Colleague: The surface to cover is a helical patch with a greasy centre, formed by the target's Leu7, Leu8, Ile32 and Leu40. Acidic Glu42, Glu46 and Asp47 lie along one side, Asn3 and Asn4 along another, and one basic residue, Lys39, sits among them.

Scientist: The target is the FtsK gamma domain-containing protein from Acinetobacter, possibly just one domain of it, and the binder is a nanobody. Both are numbered sequentially along the chain shown.

Target sequence: MQNNEDLLQQAILFVQEVEHISVSSLQRKFLIGYQQANKLLECLIEDKICAVDFTPHYGHLVYKQGVSDAKNT

Starting nanobody: EVQLVESGGGLVQAGGFLRLSCELRGSTFSVDDLAWFRQAPGKEREFVAGMDIFIPSAEFVKGRFTISRDNAKSTVYLQMSSLKPEDTAIYFCARLRGIFASTSPSDYSYWGRGTQVTVSS

Modelled complex:
């Protein structure tokens, strides 16, 4: 059975690899339809992972966080 | 800030009806992912009905409740009819967090404060 929490975690990790995301980039990465990708993008915006505004020609700016082990605060 | 605000609860006699409202505030996002849950005293929250057409309403509903929307008001409604004393509960609105259909409360966020429905015999 598919798990929303696992997908959201995978999406958060994926977006750290790029500077901008869009509905199209999420569709391609996760092989999902437009409405599903749009909802995934909404979740990322709500979590403050990326900007709500669309940057023309680039997409939604990803707010970068450093990669660290579980003990880094 | 995203907020869900329930209203429309109250005291009603068995066989009566109520319409609950859930307004999505602080967001331009669609109400497509909103759902109704309920919680009776001493029980766990349980799914009632949702905007996702591929999720059937809970079996205890048995066609008595209808979910609908008003996009201009960013509002989802739960039209309740043929109410029974066992429908007495706090009714909550929540938004699905993720892309897969679910009736599990753990997949929902932005829970409202709820609106009390009390059905007397």
């Amino acid at each position: 059975m598919q798990n929303n929490e696992d997908l959201l975690q995978q999406a958060i990790l994926f977006v750290q690899e790029v500077e901008h995301i869009s509905v199209s980039s999420l569709q391609r990465k996760f092989l999902i339809g437009y409405q599903q990708a749009n909802k995934l993008l909404e979740c990322l915006i709500e979590d403050k992972i990326c900007a709500v505004d669309f940057t023309p020609h680039y997409g939604h700016l990803v707010y970068k966080q450093g990669v660290s082990d579980a003990k880094n605060t | 800030e995203v907020q869900l605000v329930e209203s429309g609860g109250g005291l009603v006699q068995a066989g009566g009806f109520l319409r609950l409202s859930c307004e999505l505030r602080g967001s331009t996002f669609s109400v497509d992912d909103l759902a109704w849950f309920r919680q009776a005293p001493g029980k766990e929250r349980e799914f009632v009905a949702g905007m996702d057409i591929f999720i059937p309403s809970a079996e205890f509903v048995k066609g008595r409740f209808t979910i609908s929307r008003d996009n201009a008001k960013s509002t989802v409604y739960l039209q309740m009819s043929s109410l029974k004393p066992e429908d007495t509960a706090i009714y909550f609105c929540a938004r699905l967090r993720g892309i897969f259909a679910s009736t599990s409360p753990s997949d929902y966020s932005y829970w409202g404060r709820g609106t009390q429905v009390t059905v007397s015999s």

What are the verdicts based on?

Colleague: On computation alone: a model predicts each complex, and the effect of a change is inferred from how well that model rates the interface. Nothing here is measured. In the starting pose, the binder's third loop, CDR3, does most of the work. Its Ile99 fills the greasy centre, with Phe100 beside it and arginines 95 and 97 facing the acids.

Scientist: The first round pairs Leu96 to Tyr with Tyr110 to Val, both in CDR3. What happens?

Colleague: Leu96 gives a backbone hydrogen bond to the target's Lys39, and Tyr110 rests on its Glu46. Predicted affinity falls sharply, so the starting design remains the current lead. The model can't place the variant reliably, so there are no new contacts to read. Valine lacks tyrosine's ring and hydroxyl, which may matter, but the two changes can't be separated.

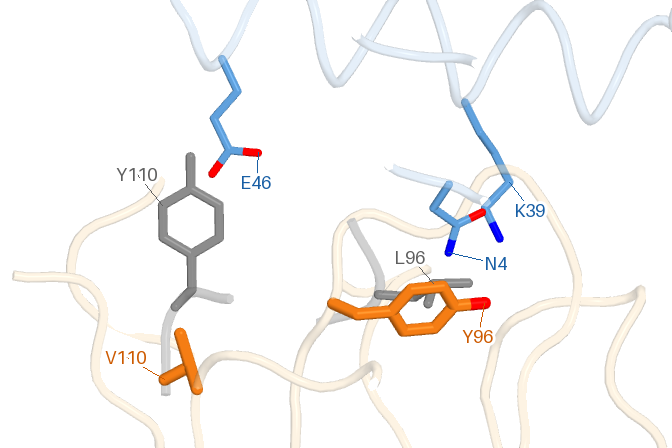
Leu96 to Tyr and Tyr110 to Val in close-up, with old side chains gray, new ones orange, and the target's Asn4, Lys39 and Glu46 blue. In every panel, a dashed line is a polar contact in that particular model; the description keeps to bonds found in a majority of the models.

Scientist: Next, Phe100 to Leu with Asp107 to Glu, again in CDR3?

Colleague: Phe100 lies against the target's Gln2, Asn3, Asn4 and Leu7, and its backbone bonds to Asn4. Asp107 only grazes Asn4. The pair ranks far worse, and the lead stands. No dependable pose comes back. Losing the aromatic ring is a plausible cause, though Asp107 changes too.

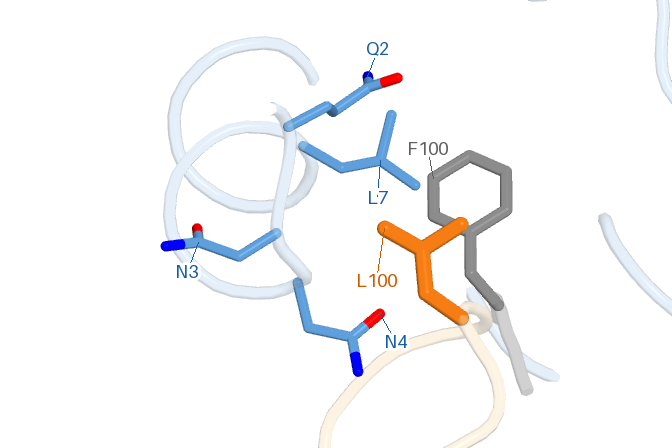
Phe100 to Leu in close-up, with the target's Gln2, Asn3, Asn4 and Leu7.

Scientist: Then three together: Asp33 to Arg in CDR1, Ile53 to Ser in CDR2 and Phe100 to Tyr in CDR3.

Colleague: Asp33 forms a salt bridge with the target's Lys39 but sits close to Glu42, which has the same charge. Ile53 has no steady contact. This trio comes out ahead in the prediction and becomes the current lead. Arg33 now forms salt bridges with Glu42 and Glu46, while Tyr100 keeps Asn3, Asn4, Leu7 and the backbone bond. Arg97 gains a salt bridge with Glu5, although Arg95 loses its own with Glu42 and Leu96 loses its backbone bond. Swapping a negative charge for a positive one beside two acids probably helps, but the trio is only tested as a set.

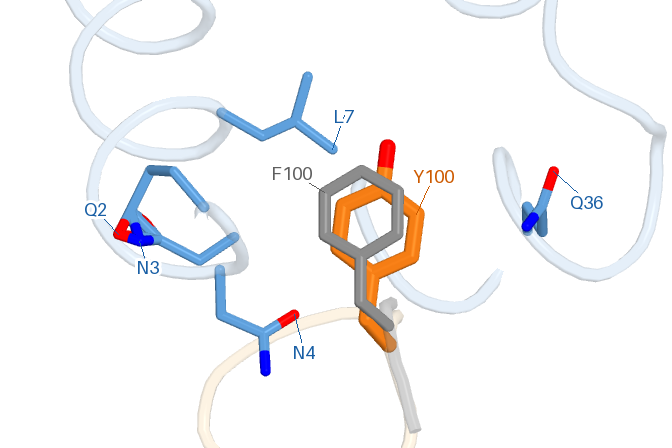
Phe100 to Tyr in close-up, with the target's Gln2, Asn3, Asn4, Leu7 and Gln36.

Scientist: On that lead, what about Arg95 to Tyr and Arg97 to Trp?

Colleague: Arg95 has a salt bridge with the target's Glu46. Arg97 has them with Glu5 and Asp47, and also covers Leu8. Predicted binding is strongly reduced, and the lead is unchanged. The pose is lost. Two positive charges facing acids disappear at once, which likely costs more than the added rings return.

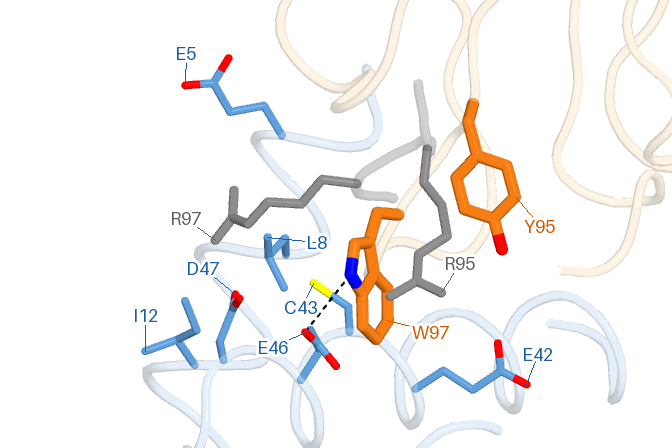
Arg95 to Tyr and Arg97 to Trp in close-up, with the target's Glu5, Leu8, Ile12, Glu42, Cys43, Glu46 and Asp47.

Scientist: And Arg97 to Lys, Tyr100 to Ser and Asp107 to Glu?

Colleague: Arg97 has the contacts just described, Tyr100 covers the target's Asn3, Asn4 and Leu7, and Asp107 rests on Asn4. The predicted effect is heavily negative, so the lead stays. Again there is no reliable pose. Lysine and glutamate preserve charge, whereas serine gives up a whole ring, so position 100 is the likeliest weak point. That is not isolated.

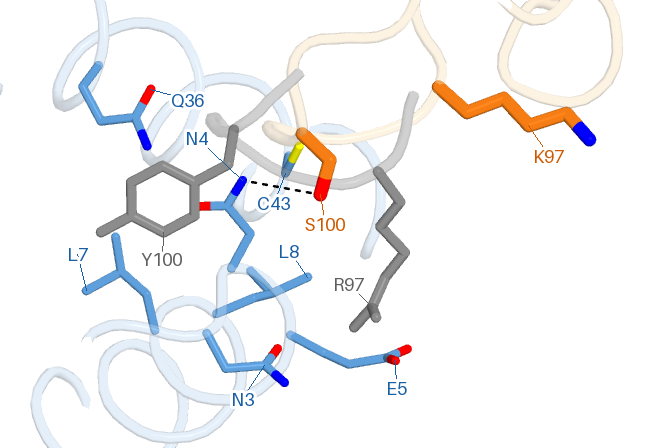
Arg97 to Lys and Tyr100 to Ser in close-up, with the target's Asn3, Asn4, Glu5, Leu7, Leu8, Gln36 and Cys43.

Scientist: Now two phenylalanines: Phe29 to Val in CDR1 and Phe54 to Ser in CDR2.

Colleague: Phe29 leans on the target's Glu42, Ile45 and Glu46; Phe54 has no steady contact. Predicted affinity rises by a large margin, and the pair is carried forward. Val29 itself makes no steady contact, yet its neighbours move in: Val2 onto Glu46, Ser27 onto Val52 and Thr28 onto Glu42. Arg97 loses its link to Glu5. Perhaps a smaller residue at 29 makes room for those neighbours. The contacts say nothing about what Phe54 to Ser contributes.

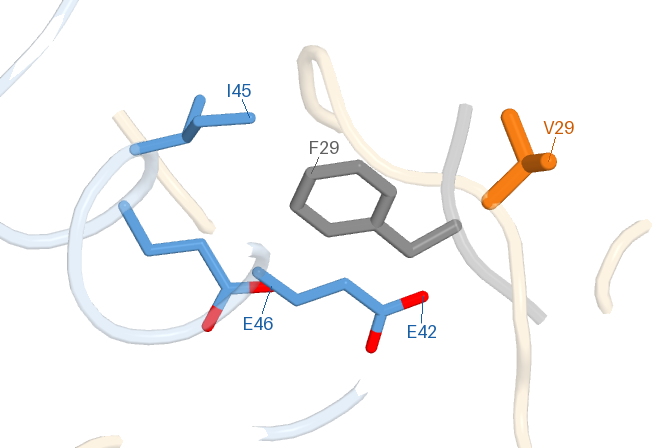
Phe29 to Val in close-up, with the target's Glu42, Ile45 and Glu46.

Scientist: From there, Asp52 to Ile in CDR2 and Ile99 to Lys in CDR3?

Colleague: Asp52 lightly touches the target's Lys39. Ile99 is buried among Leu7, Ile32, Gln36, Lys39 and Leu40, with a backbone bond to Asn4. The variant ranks far worse, leaving the lead in place, and its pose can't be trusted. A charged lysine suits that greasy centre poorly, and Lys39 next to it has the same charge. This is the probable reason, though Asp52 changes as well.

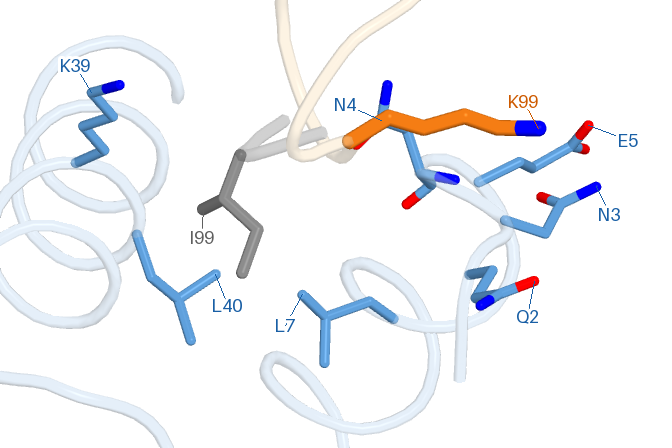
Ile99 to Lys in close-up, the variant laid onto the earlier design's pose, with the target's Gln2, Asn3, Asn4, Glu5, Leu7, Lys39 and Leu40.

Scientist: Three neighbours in CDR3 next: Arg95 to Ser, Leu96 to Asn and Arg97 to Gly.

Colleague: In this lead Arg95 has salt bridges with the target's Glu42 and Glu46. Leu96 lightly touches Asn4 and Cys43, while Arg97 covers Leu8 and has a salt bridge with Asp47. The trio falls far behind in the prediction, so the lead holds. No clear interface survives. As in the earlier round that removed both arginines, the lost positive charge is the likely cost.

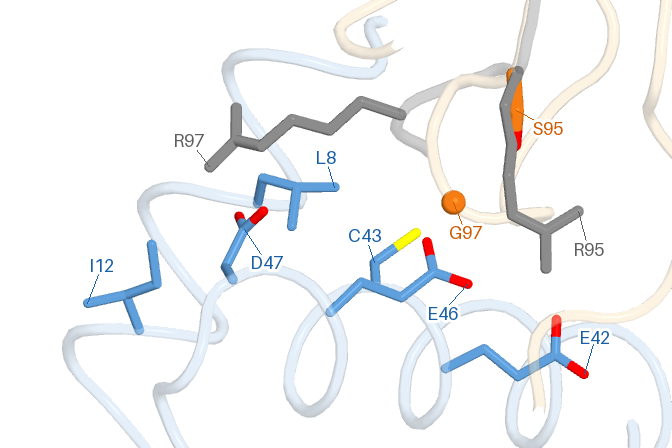
Arg95 to Ser and Arg97 to Gly in close-up, the variant laid onto the earlier design's pose, with the target's Leu8, Ile12, Glu42, Cys43, Glu46 and Asp47.

Scientist: What about Leu34 to Met in CDR1 with Arg97 to His?

Colleague: Leu34 has no steady contact with the target, and Arg97 still has its contacts with Leu8 and Asp47. The pair ranks better and becomes the current lead. His97 exchanges the salt bridge for a hydrogen bond to Asp47, keeps Leu8 and adds Cys43, which Arg33 now reaches too. Histidine may suit this mixed spot because it is both aromatic and polar. Met34 still touches nothing steadily, so its share is unknown.

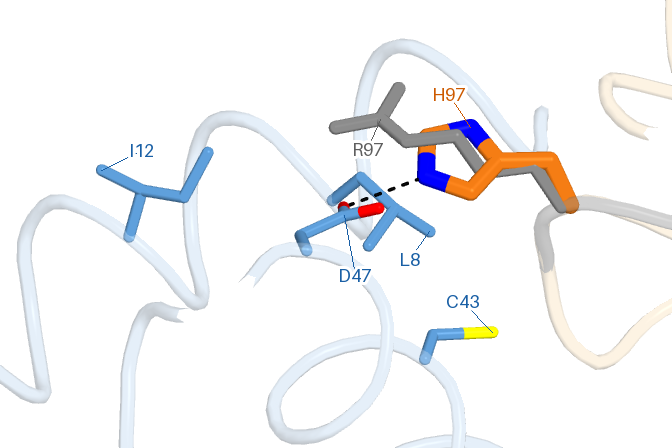
Arg97 to His in close-up, with the target's Leu8, Ile12, Cys43 and Asp47.

Scientist: Ser30 to Pro in CDR1 and Ile99 to Leu look milder. Are they?

Colleague: Ser30 brushes the target's Glu42, and Ile99 still fills the greasy centre. Even so, predicted affinity falls steeply, and the lead remains. Here the pose is readable. Leu99 keeps the backbone bond to Asn4 and its contacts with Leu7, Gln36 and Lys39, but loses Ile32 and Leu40. Pro30 still brushes Glu42, while Ser27 lets go of Val52 and Thr28 of Glu42 and Ile45. Leucine is as greasy as isoleucine, so its different shape may be what fits less well; proline could equally disturb CDR1.

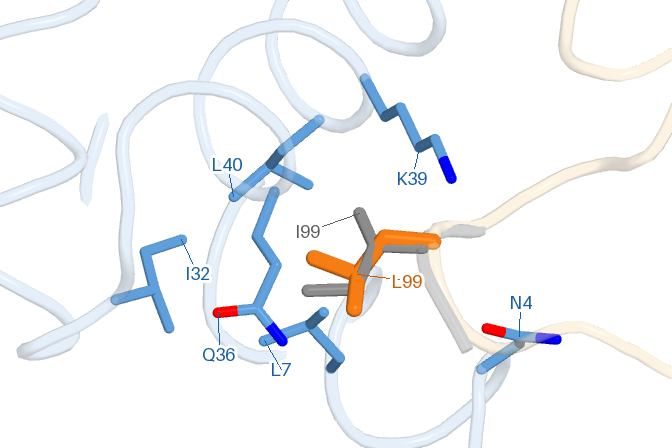
Ile99 to Leu in close-up, with the target's Asn4, Leu7, Ile32, Gln36, Lys39 and Leu40.

Scientist: Arg95 to Lys keeps the charge. It comes with Gly98 to Gln.

Colleague: Arg95 has salt bridges with the target's Glu42 and Glu46. Gly98 sits close to Asn4, Leu8, Lys39 and Cys43, touching each only lightly. The pair ranks far worse, and the lead stands. The pose dissolves. Since lysine preserves the charge, the larger side chain at 98 may be the problem, but this round can't settle it.

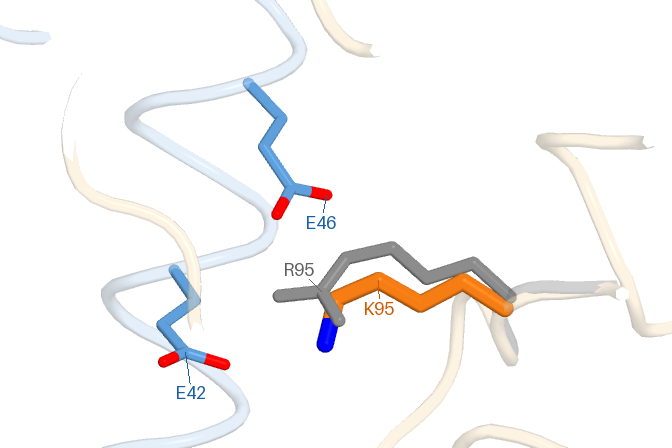
Arg95 to Lys in close-up, the variant laid onto the earlier design's pose, with the target's Glu42 and Glu46.

Scientist: Asp52 to Trp and Tyr110 to Arg?

Colleague: Asp52 now has a salt bridge with the target's Lys39. Tyr110 rests on Glu46, and its side chain hydrogen-bonds to that residue's backbone. Predicted binding is reduced, plainly but not drastically, and the lead is kept. Trp52 finds no steady contact. Arg110 keeps the hydrogen bond but no longer rests on Glu46. Ser30 gains a hydrogen bond to Glu42, while Ser27 and Thr28 lose contacts. The missing charge partner for Lys39 is a likely part of the cost.

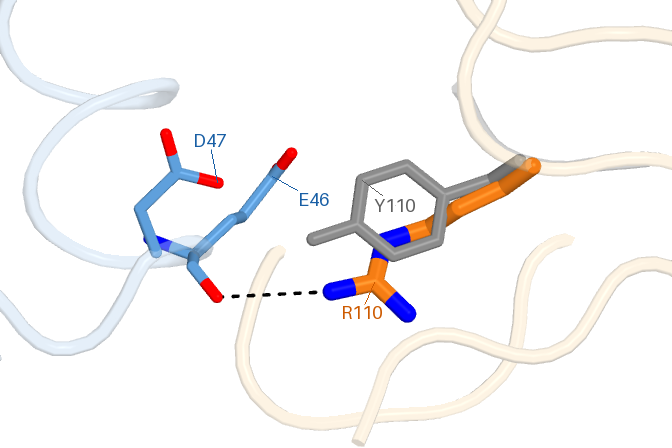
Tyr110 to Arg in close-up, with the target's Glu46 and Asp47.

Scientist: Ser27 to Asp, Gly98 to Ala and Ile99 to Leu?

Colleague: Ser27 touches the target's Val52, Gly98 sits in its tight spot, and Ile99 is in the centre. The predicted effect is strongly negative, so nothing is carried forward. No firm pose emerges. Ile99 to Leu also features in an earlier setback, which makes it a suspect here, but not the only one.

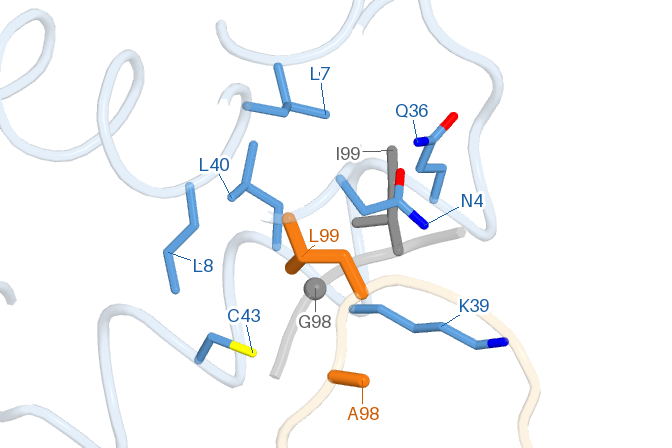
Gly98 to Ala and Ile99 to Leu in close-up, with the target's Asn4, Leu7, Leu8, Gln36, Lys39, Leu40 and Cys43.

Scientist: Asp52 to Tyr with Gly98 to Ile?

Colleague: That puts at stake the salt bridge to the target's Lys39 and the close approach at Gly98. The variant comes out far behind in the prediction, and the lead stays. Its contacts can't be read. Lost charge at 52 and added bulk at 98 are both reasonable explanations.

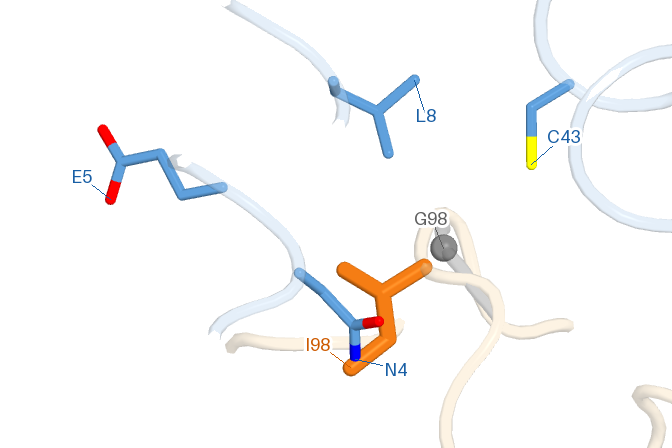
Gly98 to Ile in close-up, the variant laid onto the earlier design's pose, with the target's Asn4, Glu5, Leu8 and Cys43.

Scientist: Gly98 to Glu, along with Tyr110 to Arg again?

Colleague: Gly98 is near the target's Asn4, Leu8, Lys39 and Cys43, and Tyr110 holds Glu46. Predicted affinity drops sharply, without a usable pose, and the lead is untouched. Tyr110 to Arg was in the round with only a plain loss, so Glu98 probably adds to the damage here, perhaps through its size.

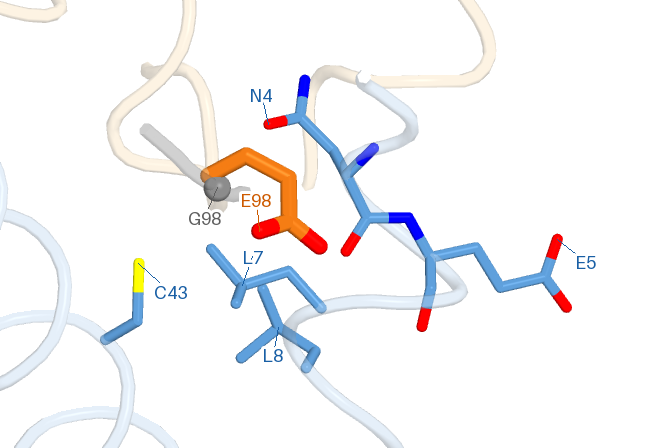
Gly98 to Glu in close-up, the variant laid onto the earlier design's pose, with the target's Asn4, Glu5, Leu7, Leu8 and Cys43.

Scientist: Ser27 to Thr, Gly98 to Arg and Tyr100 to Leu?

Colleague: Ser27 touches the target's Val52, and Tyr100 covers Gln2, Asn3, Asn4 and Leu7, with a backbone bond to Asn4. The trio ranks far worse, and the lead holds. The whole pose shifts. Arg98 does gain a salt bridge with Asp47, but Leu100 now sits on Asn4, Lys39 and Leu40, its backbone bond moves to Lys39, and Thr27 only skims Glu46. One new salt bridge evidently doesn't make up for the displaced interface.

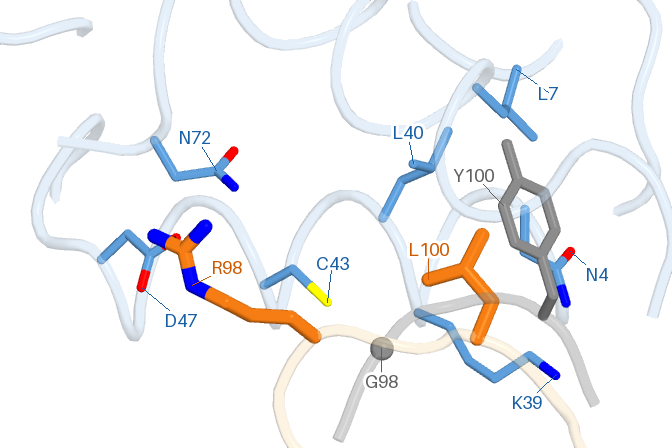
Gly98 to Arg and Tyr100 to Leu in close-up, the old binder laid onto the new pose, with the target's Asn4, Leu7, Lys39, Leu40, Cys43, Asp47 and Asn72.

Scientist: Gly98 to Pro, Ser102 to Val and Asp107 to Leu?

Colleague: Ser102 and Asp107 each touch the target's Asn4 only lightly, and Gly98 is in its usual close spot. Predicted binding is much reduced, and the lead doesn't change. The pose is unreliable. Proline is bulkier and stiffer than glycine, a likely handicap, though two polar residues near Asn4 also turn greasy.

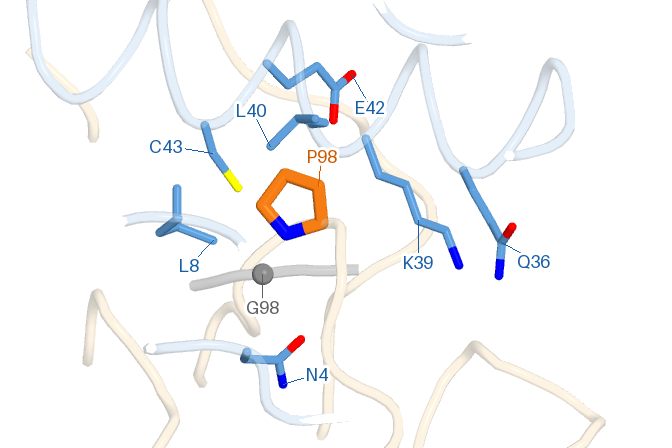
Gly98 to Pro in close-up, the variant laid onto the earlier design's pose, with the target's Asn4, Leu8, Gln36, Lys39, Leu40, Glu42 and Cys43.

Scientist: And Gly98 to Leu, Asp107 to Ala and Tyr110 to Val?

Colleague: Gly98 and Asp107 make light contacts, and Tyr110 has its hydrogen bond to the backbone of the target's Glu46. The trio ranks far worse, again with no settled pose, so the lead stands. Valine can't make that side-chain hydrogen bond, and leucine adds bulk at 98; either could be responsible.

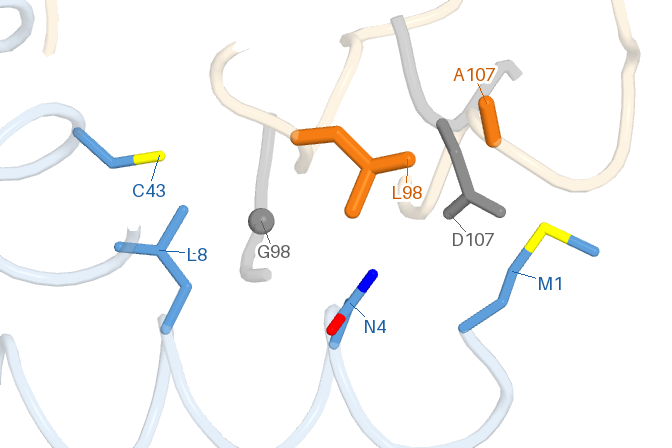
Gly98 to Leu and Asp107 to Ala in close-up, with the target's Met1, Asn4, Leu8 and Cys43.

Scientist: Which design finishes on top?

Colleague: The one carrying Arg97 to His and Leu34 to Met, on top of Asp33 to Arg, Ile53 to Ser, Phe100 to Tyr, Phe29 to Val and Phe54 to Ser. It ranks far better than the start, with a confidently predicted interface.

Best predicted design: EVQLVESGGGLVQAGGFLRLSCELRGSTVSVDRMAWFRQAPGKEREFVAGMDSSIPSAEFVKGRFTISRDNAKSTVYLQMSSLKPEDTAIYFCARLHGIYASTSPSDYSYWGRGTQVTVSS

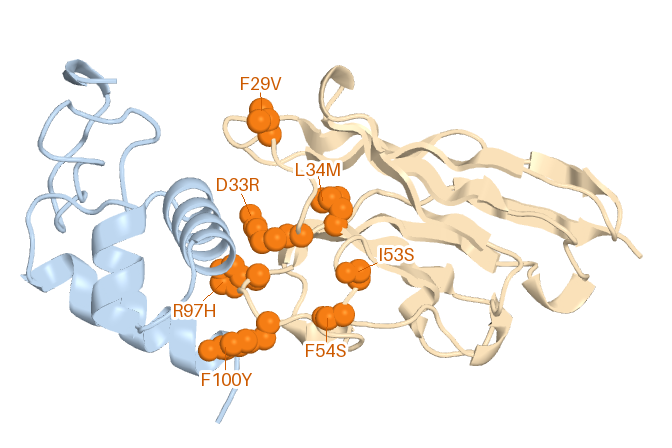
The whole final complex, with the target pale blue, the binder pale orange and the side chains that differ from the start shown as orange spheres.

Scientist: So what does this target want from a binder?

Colleague: The predictions favor a greasy plug with charges matched around it. Isoleucine at 99 fills the centre; lysine and even leucine there appear only in losing rounds. Position 100 favors an aromatic, with tyrosine in the best design, while leucine and serine fare badly in combination. Arginines at 33 and 95 answer Glu42 and Glu46, and Asp52 answers Lys39. Position 97 works as arginine and, in the best design, as histidine facing Asp47 and Leu8. Tyr110 is worth keeping for its hold on Glu46.

Scientist: And what should be avoided?

Colleague: Bulk at 98, above all. Seven different replacements for that glycine all rank far worse, though each has companions, so no single one is proven at fault. Avoid also placing a charge beside its like, as Asp33 was beside Glu42, or a large aromatic at 29, where valine belongs to the most improved round. Asp107 is best left alone, since its changes appear only in losing combinations, though none is tested by itself. All of this remains a prediction until binding is measured.